# Design review: a minibinder against a DUF6888 domain-containing protein

The binder covered a surface where a helix meets several strands on a DUF6888 domain-containing protein from Cyanobacteriota. All structures and binding effects described here were computed, and none was measured.

Target sequence: MPTVEQALSCVRVCQMLSNLYQQIYLFRYDSNYKTIFILARNDNNEELQIVIFANGIWRFIDDETQL

Starting binder: MSEEEKFKEIAKALGLDPDEEWDYFKRLYEKRKDIKIEDIIEILIEAVKELLKLGIDLDKDKKRKLFKRLVFAAIGYESPEEAKEFIKEILKSQ

Modelled complex:
Amino acid sequence: MPTVEQALSCVRVCQMLSNLYQQIYLFRYDSNYKTIFILARNDNNEELQIVIFANGIWRFIDDETQL
Amino acid sequence: MSEEEKFKEIAKALGLDPDEEWDYFKRLYEKRKDIKIEDIIEILIEAVKELLKLGIDLDKDKKRKLFKRLVFAAIGYESPEEAKEFIKEILKSQ
């Protein structure tokens, strides 16, 4: 079950995605790692991947950059 | 000083490529022209001031990722006041 911090952060992240016209294609909670994963795309098919950790911290995931 | 110039100055202050960062900002701002660009830039100026005051020694790649998060939050949130609160939380997690 997601943490309270994750749920609050998820609301904030999803508001940003909606306001920037990003379409969510995948929304997944992984109970083993307690992470929320979001896959979104803009109207140019540019992908945006976000992870939300159990403490509510969120990050972009990018194969070309280290977190 | 134009808003573009103000933005590029804070990108330079972080050691980032001002033109690359401005291009990212412009693409996002095209989606939120309902918000005054001046308000967004002011939020980012204050955020970068706070980041520099913290004195955190981040490498360039980490600074670029953090700055992109700040830009995304400053443009993408519902109002400038709510964006300020969200950005404060981003900076506290550093």

Target M16, L17, L20, L48, W58 and F60 formed a hydrophobic patch, bordered by target R12, D43, E46 and R59. Binder helix 4 crossed the patch with F72 at its centre, while helices 2 and 5 made salt bridges at the edges. Below, residues belong to the binder unless marked as the target's. The starting binder was the first lead.

## 1. E9->K/I35->E

The E9->K/I35->E variant was predicted to bind more weakly than the starting binder. Neither E9 in helix 1 nor loop residue I35 had steadily touched the target, and the variant could not be placed reliably, so contacts left the loss unexplained.

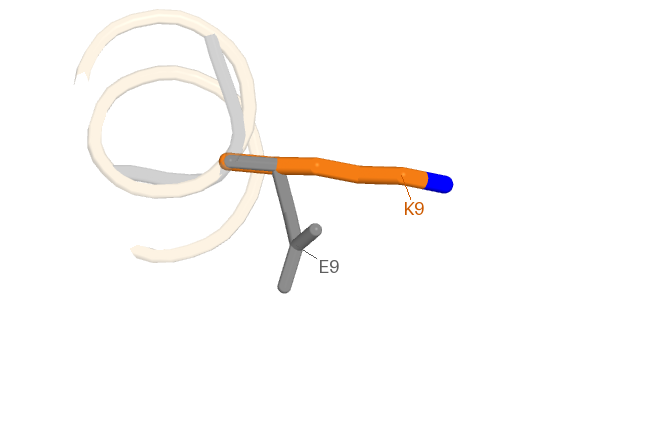
E9->K overlaid on the earlier pose, old side chain gray and new orange, with no target residue (blue in close-ups) near enough to draw. In every panel, a dashed line is a polar contact in that particular model; the description keeps to bonds found in a majority of the models.

## 2. R27->Y/G76->Y

The predicted effect of R27->Y/G76->Y on affinity was detrimental. R27 in helix 2 had formed a salt bridge with target E46, and the G76 backbone in helix 4 had hydrogen-bonded to target N19. No dependable binding geometry emerged, possibly through lost charge, added bulk or both.

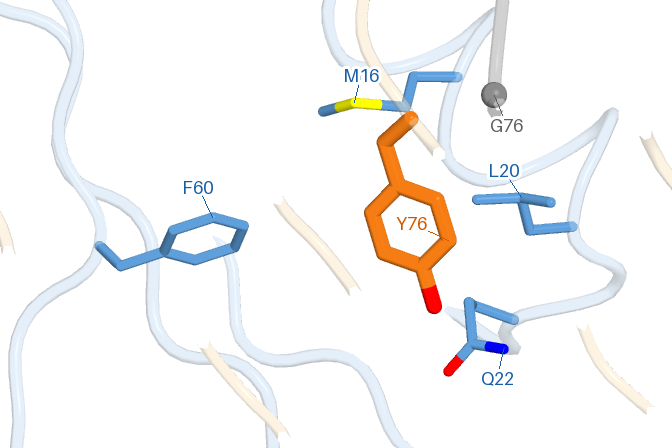
G76->Y with target M16, L20, Q22 and F60.

## 3. R69->Q

With R69->Q, modelled binding was greatly enhanced, and this variant became the current lead. Like arginine, glutamine reached from helix 4 to hydrogen-bond with the target W58 backbone and rest against target W58 and F60. It removed a positive charge beside target R59, which probably relieved repulsion. Y77 also gained a hydrogen bond to the target R12 backbone, while R32 and E78 released target N19.

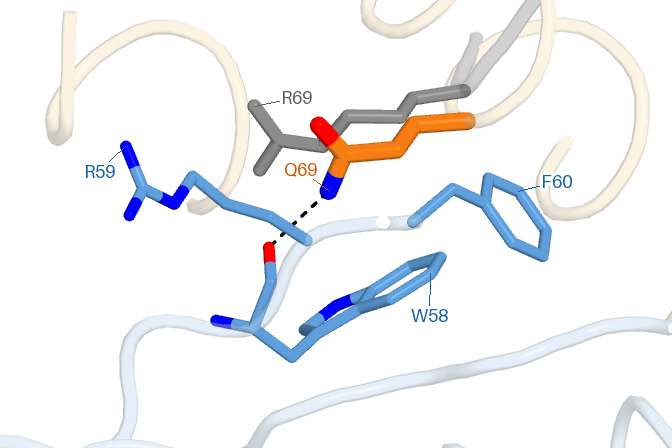
R69->Q with target W58, R59 and F60.

## 4. K65->R/K68->W

For K65->R/K68->W, the model gave essentially unaltered binding, so the current lead stayed. In helix 4, K65 had only grazed target F60 and I61, whereas arginine lay against both and hydrogen-bonded to the target F60 backbone. Tryptophan met target F60 as K68 had. The added contact brought no evident benefit.

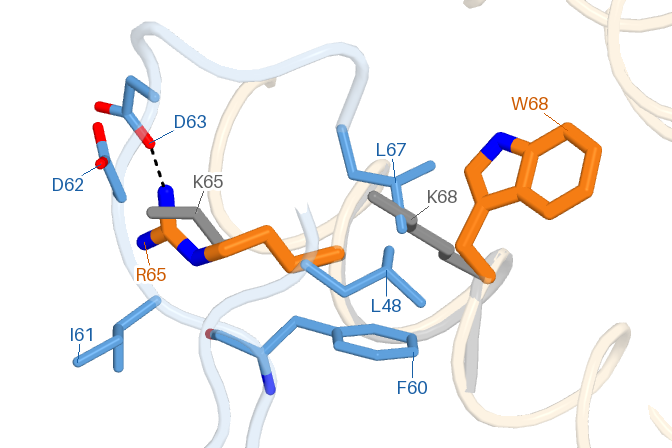
K65->R/K68->W with target F60, I61 and nearby residues.

## 5. K65->W/Y77->W

With K65->W/Y77->W present, the binder's hold was expected to loosen. W65 settled against target F60 and D62. In the loop after helix 4, W77 touched target R12 and Q15 but lacked tyrosine's hydrogen bond and its contact with target M16. Those losses may have outweighed the new packing.

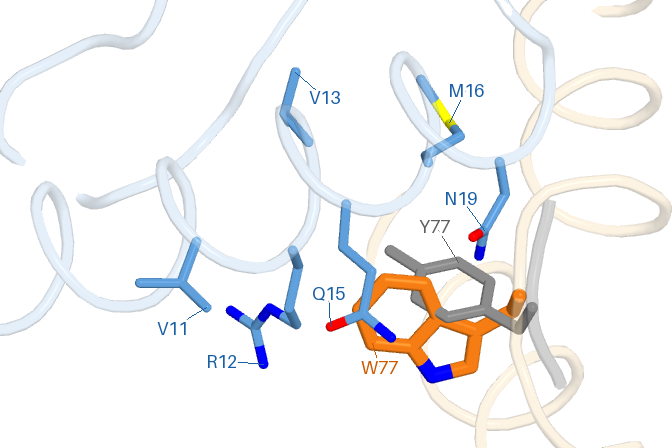
Y77->W with target R12, Q15, M16 and nearby residues.

## 6. G76->A

G76->A pushed predicted binding sharply downward. The backbone hydrogen bond to target N19 survived, and the new methyl group met target M16 and L20, but Y77 lost its bond to target R12 and its contact with target Q15. The helices probably approached too closely here to accept even a small side chain without shifting.

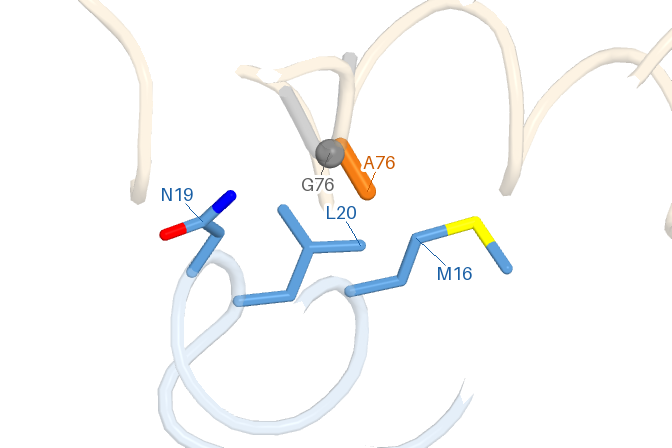
G76->A with target M16, N19 and L20.

## 7. F72->Q/F86->L

The F72->Q/F86->L variant was computed to be a far weaker binder than the current lead. F72 had nestled among target M16, L20, L48 and F60, while F86 in helix 5 had covered target R12 and W58. The variant found no convincing placement. A polar amide in the hydrophobic centre was a plausible cause, although the mutations came together.

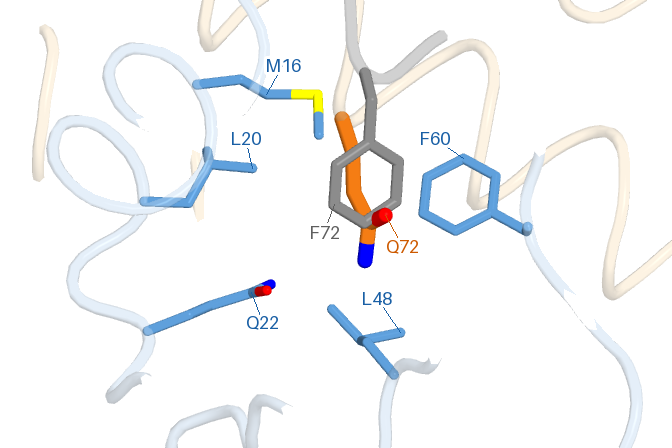
F72->Q with target M16, L20, Q22, L48 and F60.

## 8. K31->E/E85->D

The expected effect of K31->E/E85->D on affinity was unfavorable. K31 in helix 2 had lain along target L20 and Y21 and paired with target D43. Glutamate lost the leucine contact and replaced the salt bridge with neighbouring negative charges, the likelier source of harm. Position 85 in helix 5 only brushed target R12 with either acid.

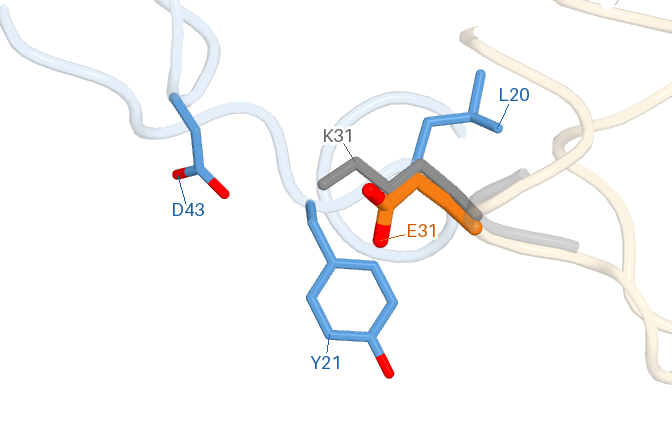
K31->E with target L20, Y21 and D43.

## 9. K65->M/Q69->A

Modelling of K65->M/Q69->A indicated impaired binding. M65 leaned on target F60, and A69 still touched target W58 and F60. Alanine's side chain cannot hydrogen-bond, however, and losing the link to the target W58 backbone may have cost more than methionine added.

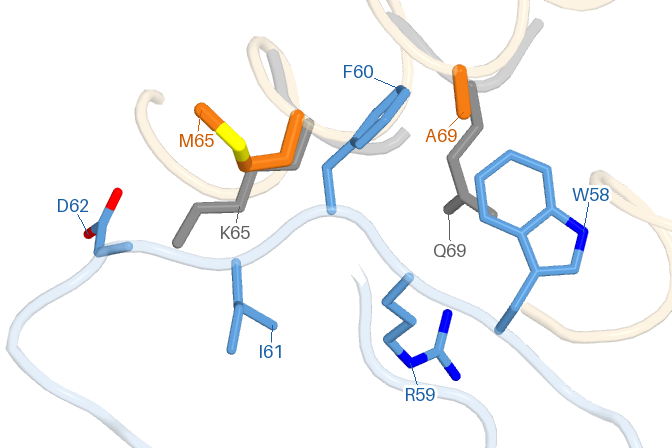
K65->M/Q69->A with target W58 through D62.

## 10. R64->Q/S93->V

Given R64->Q/S93->V, the binder's grip was predicted to slacken. Position 64 in helix 4 made no lasting contact either way, and valine in helix 5 met target I57 as serine had. Contacts shifted elsewhere, including loss of the Y77 hydrogen bond, but the mutated sites offered no clear explanation.

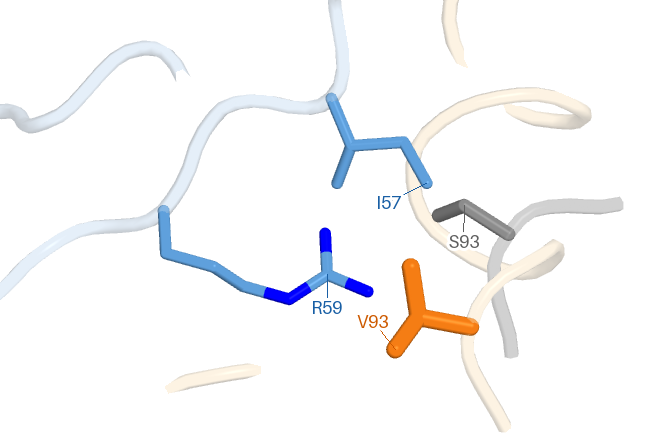
S93->V with target I57 and R59.

## 11. R27->K/I75->Y

R27->K/I75->Y moved computed binding downward. Lysine preserved the salt bridge to target E46, and tyrosine in helix 4 retained isoleucine's contact with target L20. Nearby Y77 lost its interactions with target R12, Q15 and M16, suggesting that the larger ring may have disturbed the adjoining loop.

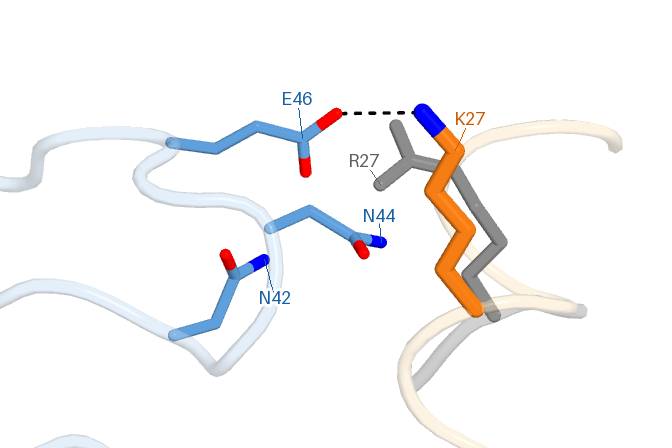
R27->K with target N42, N44 and E46.

## 12. R64->M/A73->L

The R64->M/A73->L variant was predicted to bind much more weakly than the current lead. Position 64 remained out of steady contact. A73 in helix 4 had scarcely reached target M16, whereas leucine pressed against target M16 and W58. K68 lost target F60 and Y77 lost its hydrogen bond, so the extra bulk may have wedged the surfaces apart.

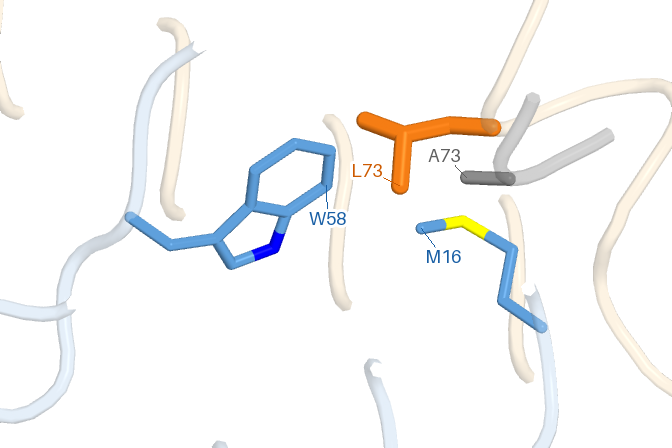
A73->L with target M16 and W58.

## 13. E21->Q/F86->L

The modelled effect of E21->Q/F86->L on affinity was beneficial, and both mutations joined Q69 in the current lead. Position 21 in helix 2 had no stable contact before or after. Leucine at 86 engaged target M16 in place of target R12 and W58, while L28, R32 and F72 gained contacts along the target helix.

A better seating on that helix was plausible, though neither mutation was isolated. The Y77 hydrogen bond disappeared here too, so it was apparently dispensable. The result also pointed to F72->Q as the main liability in variant 7.

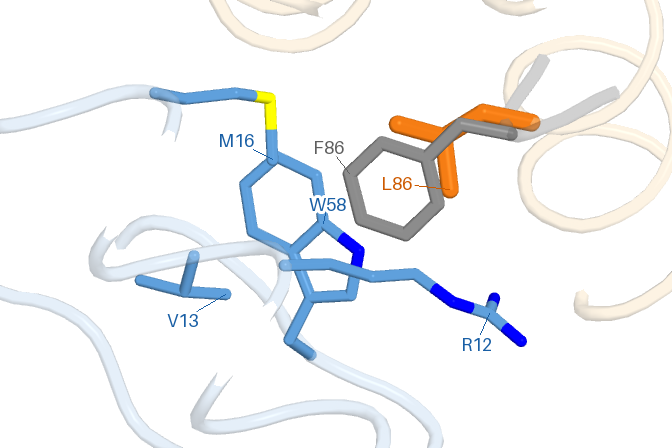
F86->L with target R12, V13, M16 and W58.

## 14. Q69->M/Y77->E

For Q69->M/Y77->E, the model returned poorer binding than for the current lead. Methionine spread across target W58, R59 and F60 but gave up glutamine's hydrogen bond to the backbone. E77 kept target M16 and lost target R12, despite their opposite charges. Either loss could have contributed.

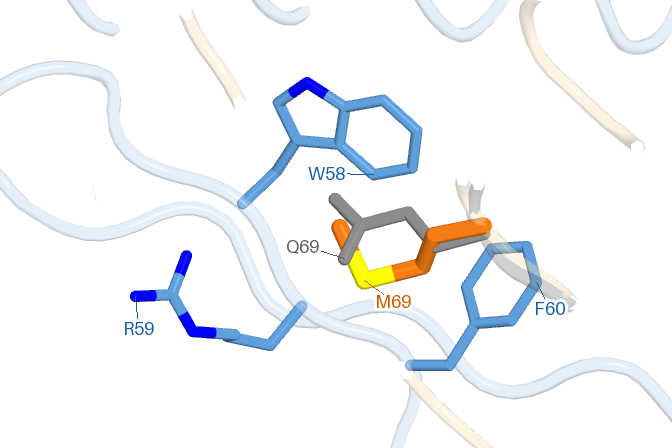
Q69->M with target W58, R59 and F60.

## 15. D61->Q/Q69->T

With D61->Q/Q69->T in place, the binder's hold was expected to loosen greatly. Q61 in helix 4 removed a negative charge near target D62, ordinarily a helpful change. Threonine still touched target W58 and F60 but made no hydrogen bond to the backbone. Its short reach and beta branching, which suits helices poorly, made it the likelier culprit.

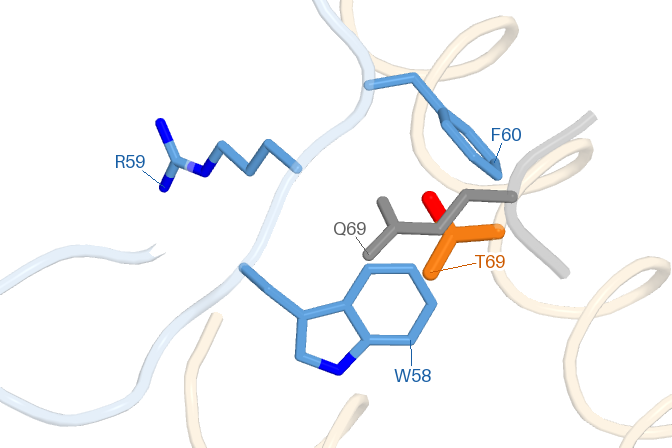
Q69->T with target W58, R59 and F60.

## 16. E20->D/L86->V

E20->D/L86->V drove predicted binding steeply downward. Aspartate in helix 2 lost a faint contact with target L67. Valine gave up leucine's packing against target M16 and only skimmed target W58, suggesting that it was too short to fill this site.

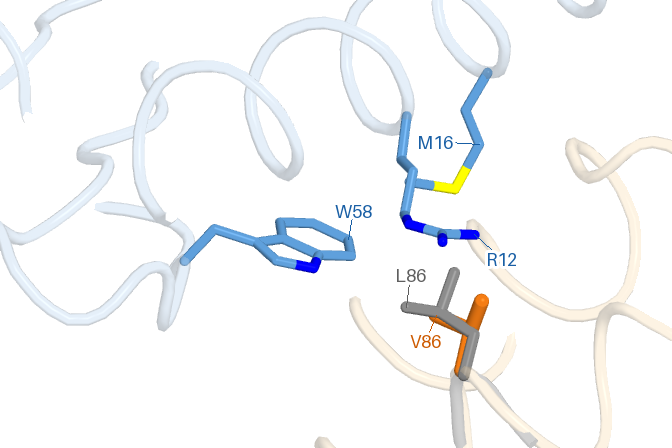
L86->V with target R12, M16 and W58.

## 17. R64->Y/G76->Y

The R64->Y/G76->Y variant was modelled as a far weaker binder than the current lead. R64 had lightly touched target Q66 and L67, and the G76 backbone had bonded to target N19. As in variant 2, a design carrying Y76 yielded no trustworthy complex, consistent with a lack of room there.

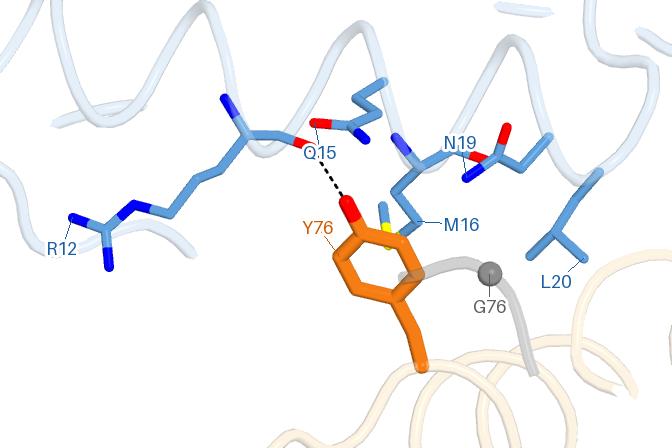
G76->Y with target R12, Q15, M16, N19 and L20.

## 18. Y77->I/S93->I

The computed effect of Y77->I/S93->I on affinity was detrimental. I77 retained target M16 but lost target R12. In the current lead, S93 touched target I57 and hydrogen-bonded to target R59 through both backbone and side chain, whereas isoleucine hardly reached that arginine. New hydrogen bonds from E78 and I90 apparently failed to compensate.

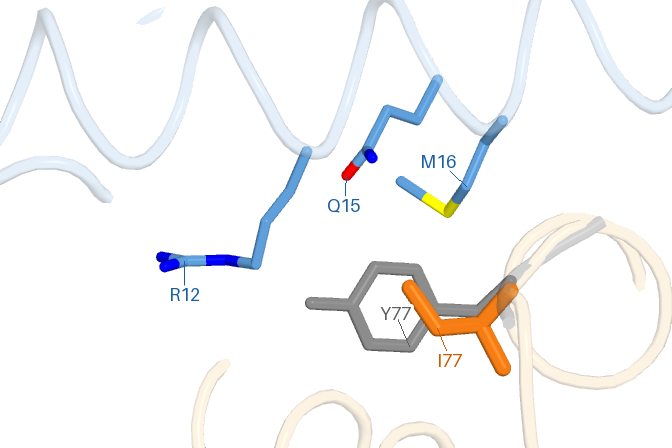
Y77->I with target R12, Q15 and M16.

## 19. L28->A/D34->E

With L28->A/D34->E, predicted binding was greatly enhanced, and this variant became the current lead. L28 in helix 2 had rested on target L20. Alanine instead met target L67, and Y24 gained contacts with target T65, Q66 and L67. The smaller side chain probably made room for the target's C-terminal tail. Loop position 34 had no steady contact either way, though a contribution could not be excluded. The gain came despite K31 losing its salt bridge and F72 losing target Q22 and L48.

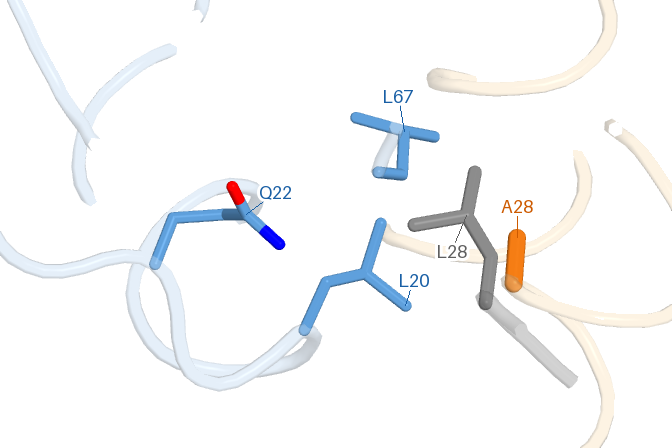
L28->A with target L20, Q22 and L67.

## The resulting design

Variant 19 was the best overall, carrying E21->Q/L28->A/D34->E/R69->Q/F86->L. It was predicted to bind far better than the starting binder, with a confidently modelled interface.

Final sequence: MSEEEKFKEIAKALGLDPDEQWDYFKRAYEKRKEIKIEDIIEILIEAVKELLKLGIDLDKDKKRKLFKQLVFAAIGYESPEEAKELIKEILKSQ

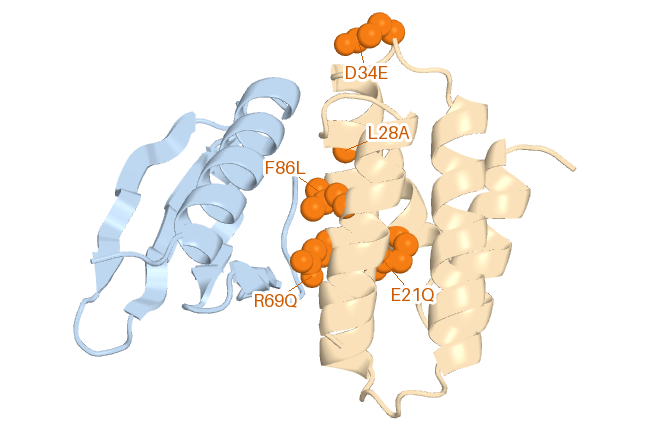
The final complex, with the target pale blue, the binder pale orange and side chains changed from the start as orange spheres.

## What this target wants from a binder

The predictions favored a hydrophobic centre, with F72 in the patch around target M16, L20 and F60, leucine at 86 against target M16, and I90 against target W58. Two preferences rested on single mutations: glycine at 76 beside the target helix, and glutamine at 69, which bonded to the target W58 backbone without placing a charge near target R59.

At the edges, the favored design kept Y77 against target R12 and M16, R27 paired with target E46, and E89 paired with target R12. A small residue at 28 accompanied capture of the target's tail, which Y24 packed against and the basic R64, K65 and K68 engaged around its acidic stretch.

The predictions argued against any side chain at 76. Less certainly, because the mutations were paired, they disfavored bulk at 73, a polar residue at 72, an acid at 31, valine at 86, branched hydrophobic residues at 93, replacement of Y77 and loss of the hydrogen bond from 69.